# Shaping a Nanobody Against Methylmalonyl-CoA Epimerase

The target is methylmalonyl-CoA epimerase from Thermaceae, an enzyme that interconverts the two epimers of methylmalonyl-CoA. Its site combines an arginine-rich helix with neighboring strands and loops that expose hydrophobic side chains.

Target sequence: MRLHHVGIAVEDLEEAKARYLLLGFSPLAEGEVAAQGVRVAMLRGEGETLLELLAPLGPDTPVGRFLERRGPGLHHLAFATGQIEEDLARLKAEGAKLIDEVPRPGFGGHRVAFLHPAFGLGVLWELVEA

Starting nanobody: QVQLVETGGGLVQTGGSLRLSCKASGRTYGTVDMGWFRQAPGKERDFVAKIRVHNGKTTYADSVKGRFTISRDNASNMVYLLMNNLKPEDTAVYYCAAEVDYPSPYYDYGYEIYWGQGTQVTVSS

All structures and binding effects here are computed, not measured. Residues are numbered sequentially along each chain, not by an antibody scheme. Each candidate is made from the baseline, the best design so far, which changes only where stated.

## The hydrophobic patch and the end of the helix

Against the target, the CDR3 variant P105->R is predicted to perform worse than the baseline. The proline rests on a hydrophobic patch formed by target I99, F114 and L124. A long, charged side chain probably suits this patch poorly, but the candidate yields no reliable structure to inspect.

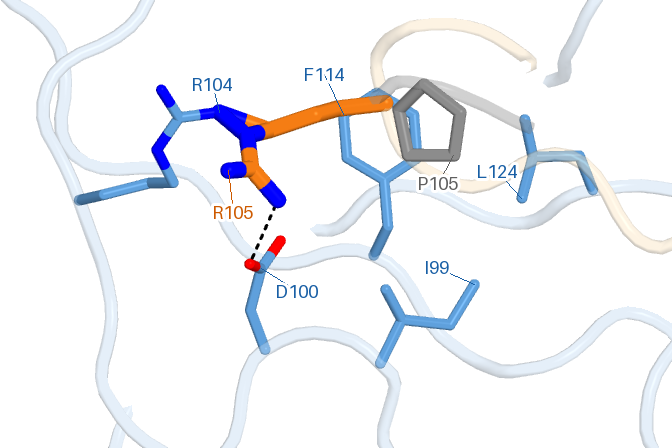
P105->R, with the old side chain in gray, the new in orange, and target residues including I99, F114 and L124 in blue. Each close-up shows one of several predicted models, with close polar atoms joined by dashes; the text follows the consensus of the predictions, so the two can differ.

With G30->N in CDR1, predicted binding improves. Glycine only grazes target R70, whereas asparagine hydrogen-bonds to it and to the backbone of target G122. These bonds apparently outweigh those lost by binder R27 and Y29. N30 joins the baseline.

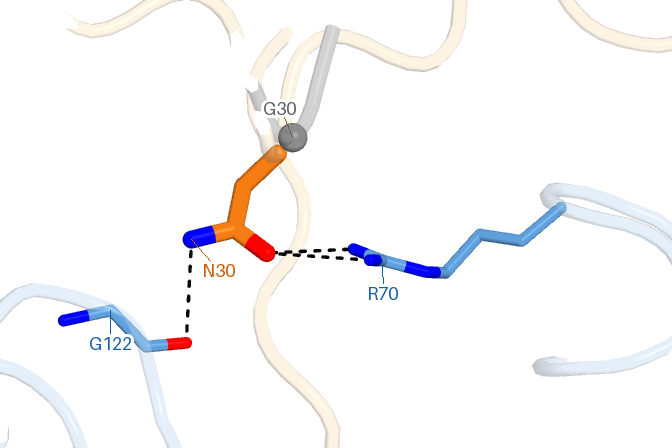
G30->N beside target R70 and G122.

The outcome of H54->Y in CDR2 with Y111->S in CDR3 is a predicted gain in binding. Y54 keeps histidine's contacts with target R69, R70 and G71 but gives up its hydrogen bond to the target E68 backbone. Binder position 111 goes from no lasting contact to brushing target R69. The contacts do not explain the gain, and both replacements are carried forward.

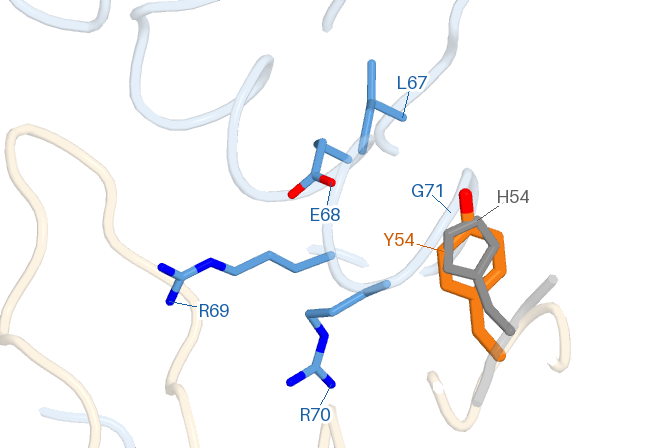
H54->Y beside target E68, R69, R70 and G71.

The candidate combining Y54->E with the CDR3 replacement D101->E is predicted to perform far worse than the baseline. Binder Y54 covers the end of the helix, while binder D101 forms a salt bridge with target R69. No dependable model emerges, so the cause is uncertain, but adding acid near arginines is evidently not enough.

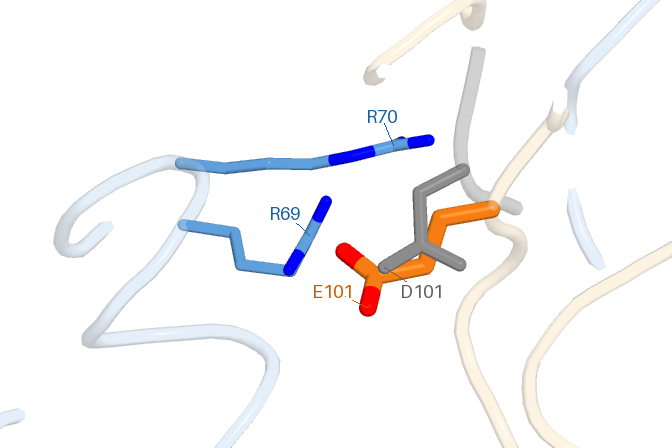
D101->E beside target R69 and R70.

With Y29->R in CDR1, predicted binding suffers. Tyrosine lies against target G122, whereas arginine finds no stable partner, and binder N30 loses its hydrogen bond to that glycine. The ring may help position this stretch of the loop.

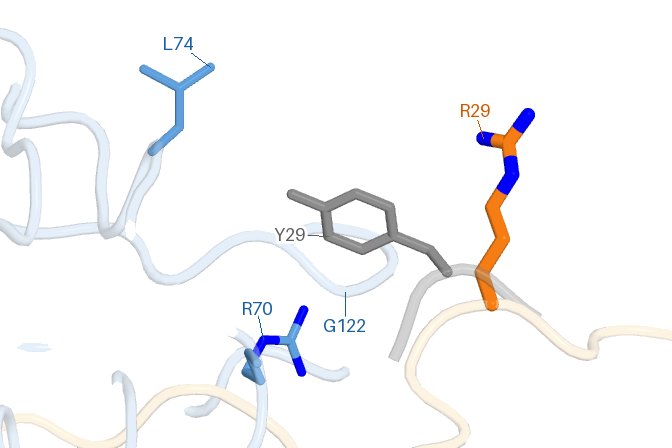
Y29->R near target R70, L74 and G122.

## CDR3 across the helix and strands

The outcome of P103->F with Y109->D is a computed gain in binding. Phenylalanine keeps proline's contacts with target F66 and R70, leaves L124, and reaches R65 and R69. Binder position 109 trades contact with target I99 for a salt bridge to target R65, and binder D33 now pairs with target R69. An aromatic ring flanked by acids plausibly suits this basic helix, though neither replacement can be credited alone. Both enter the baseline.

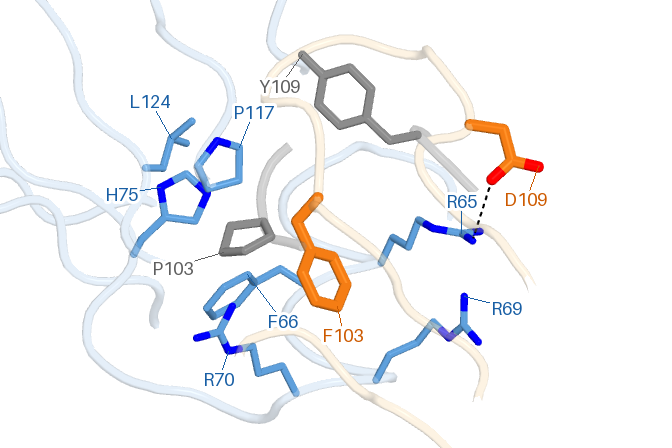
P103->F and Y109->D with target R65, F66, R69 and R70.

Against the target, the variant with D101->I and Y106->V is predicted to perform far worse than the baseline. Isoleucine cannot keep aspartate's salt bridges to target R65 and R69. Valine loses tyrosine's hydrogen bonds to target D100 and R104, along with its reach to A35, I99 and F114. Either loss could account for the decline.

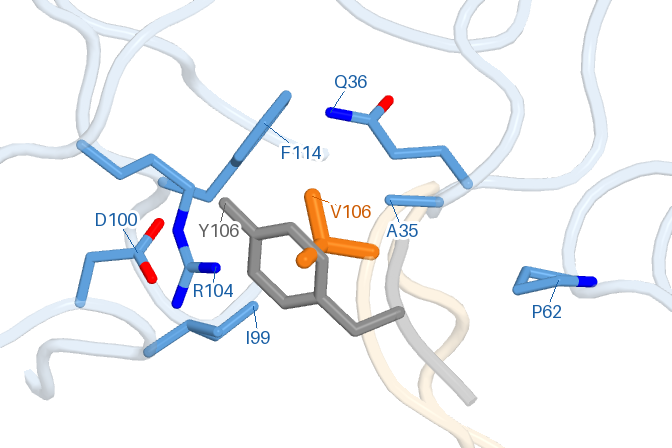
Y106->V among target Q36, I99, D100, R104 and F114.

With N55->S in CDR2 and Y106->P, predicted binding suffers greatly. Binder N55 has no persistent contact, so suspicion falls on removing the Y106 ring and hydroxyl. This remains an inference, since the replacements come together and the complex cannot be modelled with confidence.

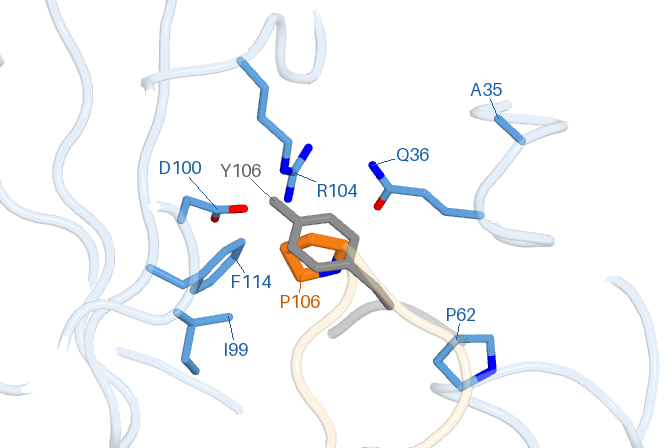
Y106->P among target Q36, I99, D100, R104 and F114.

The outcome of P105->W is a large predicted loss of binding. Tryptophan leaves the hydrophobic patch for target F66 and R70, the nanobody shifts, and binder D33 and D101 each lose a salt bridge. Together with the arginine result, this suggests that the position needs proline's compactness or rigidity.

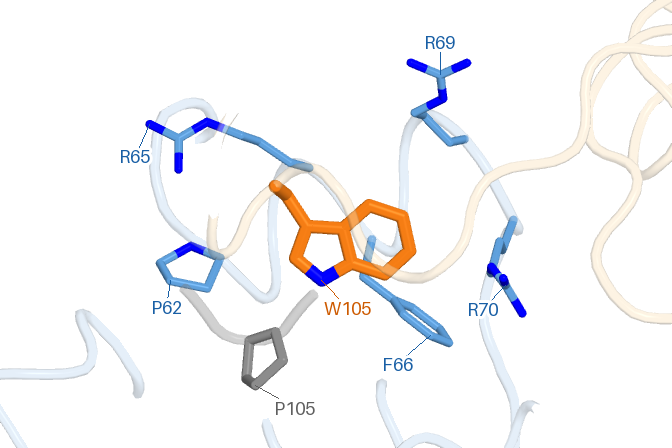
P105->W near target R65, F66 and R70, with the old binder superimposed on the new pose.

The candidate carrying F103->D and Y106->W is predicted to perform far worse than the baseline. Aspartate gives up phenylalanine's broad contact with the helix and forms no salt bridge in return. Tryptophan reaches new hydrophobic partners, including target V33 and V38, but lacks tyrosine's hydrogen bonds. The new packing apparently cannot offset the combined losses.

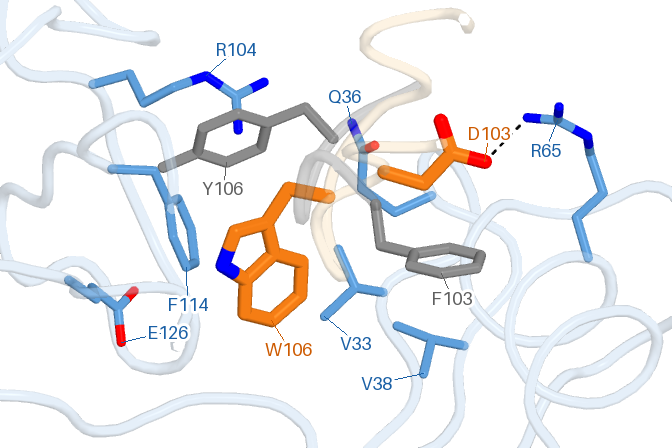
Y106->W and F103->D near target V33, V38, R65 and R104, with the old binder superimposed on the new pose.

## The flanking loops and the P117 edge

With Y54->L and the CDR3 replacement Y107->Q, modelled binding suffers. Leucine still meets target R69 and R70 but misses G71. Binder Y107 lies against target G37, T61 and P62, a surface that glutamine only skims, and binder D109 loses its salt bridge. Flat rings may cover these edges better.

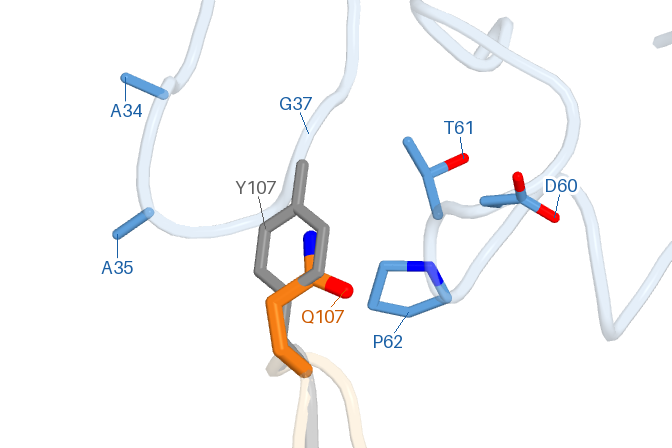
Y107->Q near target G37, D60, T61 and P62.

The outcome of Y102->K in CDR3 is a large computed loss of binding. Tyrosine sits against target H116 and P117, which flexible lysine scarcely reaches. Salt bridges from binder D33 to target R69 and binder D101 to target R65 also vanish, suggesting that the ring helps seat the nanobody.

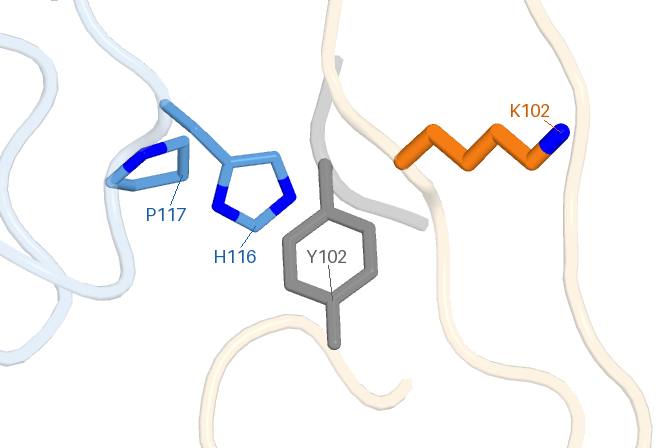
Y102->K beside target H116 and P117.

Against the target, the N30->R variant is predicted to perform far worse than the baseline. Arginine keeps the hydrogen bond to target G122 and adds contacts with target R70 and P117, but brings its positive charge close to R70. Repulsion, with the loss of the same D33 and D101 salt bridges, probably outweighs the extra contact.

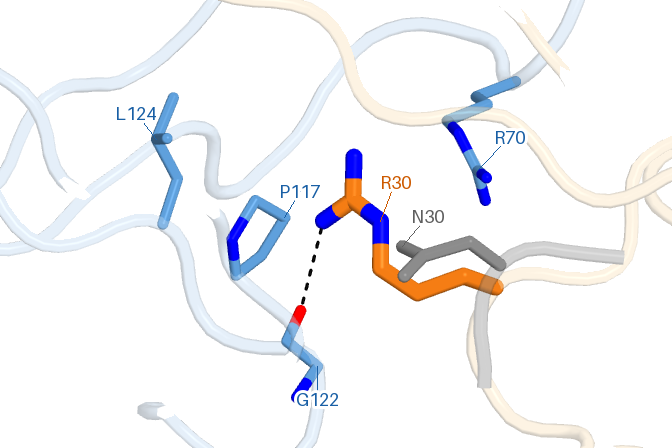
N30->R beside target R70, P117 and G122.

With Y102->I and D109->N, predicted binding suffers severely. Isoleucine retains contact with target H116 but not P117, while neutral asparagine cannot sustain the salt bridge to target R65. Binder D101 also lets go of that arginine. Reduced coverage and lost charge may both contribute.

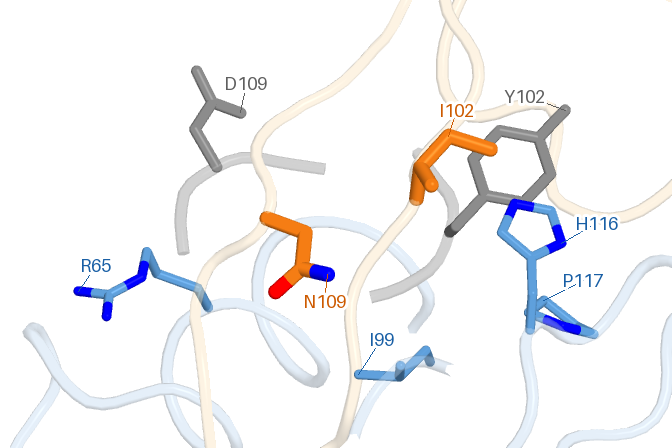
Y102->I and D109->N with target R65, I99, H116 and P117.

## The basic helix and its surroundings

The outcome of F103->R is a large predicted loss of binding. A ring lying along the helix gives way to a positive charge near target R65 and R69, and binder D33 and D101 each lose a salt bridge. Repulsion is a likely factor, though the earlier aspartate candidate hints that losing the ring matters too.

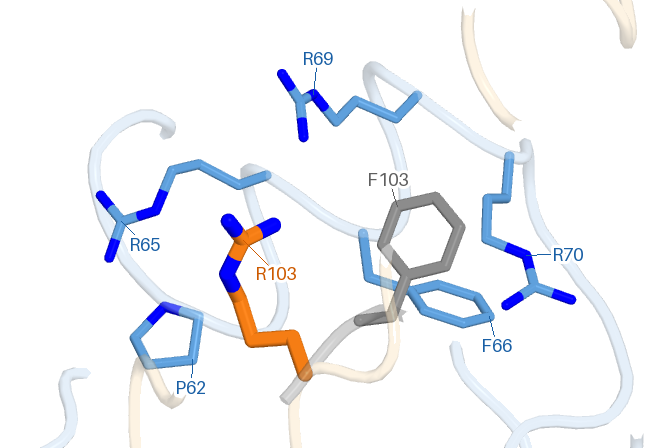
F103->R among target R65, F66, R69 and R70.

Against the target, the Y54->W variant is predicted to perform on par with the baseline. Tryptophan preserves tyrosine's contacts, reaches target P72 and hydrogen-bonds to the target E68 backbone, while binder D33 loses its salt bridge. Gains and losses seem to cancel, and Y54 stays.

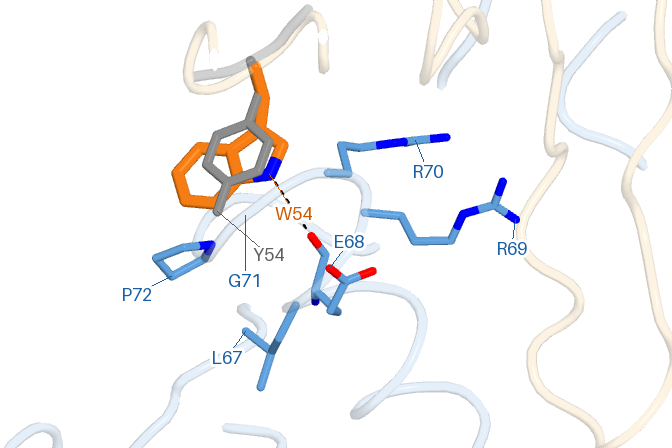
Y54->W along target E68, R69, R70, G71 and P72.

With Y29->F and the CDR2 replacement R52->K, computed binding suffers greatly. Phenylalanine preserves the contacts with target L121 and G122. Lysine keeps arginine's salt bridge and hydrogen bond to target E68 but no longer lies against target R69. Binder D33 and D101 again lose salt bridges, which may matter more than these modest local changes.

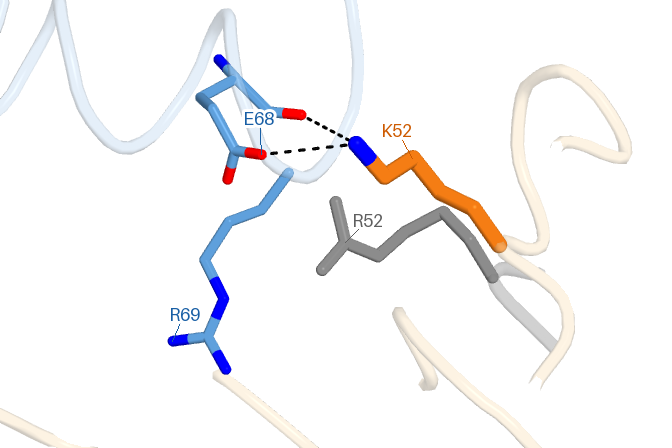
R52->K beside target E68 and R69.

The outcome of Y102->G with Y107->D is a large predicted loss of binding. Glycine leaves target H116 and P117 almost untouched, and aspartate only brushes target P62 and R65, without forming a salt bridge. Removing both rings probably deprives CDR3 of support on either side of the helix.

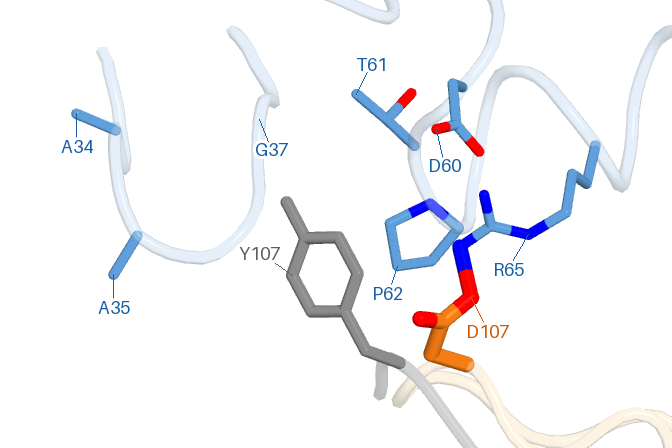
Y107->D near target G37, T61, P62 and R65.

## What the target wants from a binder

The best design carries G30->N, H54->Y, P103->F, Y109->D and Y111->S. It is predicted to bind far better than the starting nanobody, and its interface is modelled with confidence.

Final sequence: QVQLVETGGGLVQTGGSLRLSCKASGRTYNTVDMGWFRQAPGKERDFVAKIRVYNGKTTYADSVKGRFTISRDNASNMVYLLMNNLKPEDTAVYYCAAEVDYFSPYYDDGSEIYWGQGTQVTVSS

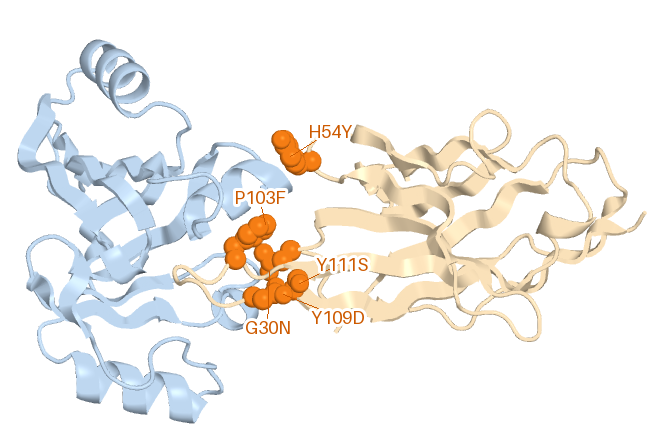
The final complex, with the target in pale blue, the binder in pale orange, and side chains that differ from the start as orange spheres.

The predictions favor acids at binder positions 33, 99, 101 and 109 facing target R65 and R69, with binder F103 along the helix and R52 paired with target E68. They favor tyrosine or tryptophan at binder position 54, compact proline at 105, and a tyrosine at 106 that both packs and hydrogen-bonds. At the edges, they favor the binder rings of Y29, Y102 and Y107, plus a neutral hydrogen-bonding side chain at 30.

They disfavor new positive charge near the target's arginines, bulk at binder position 105, and removal of the contacting aromatic rings, even in exchange for an acid.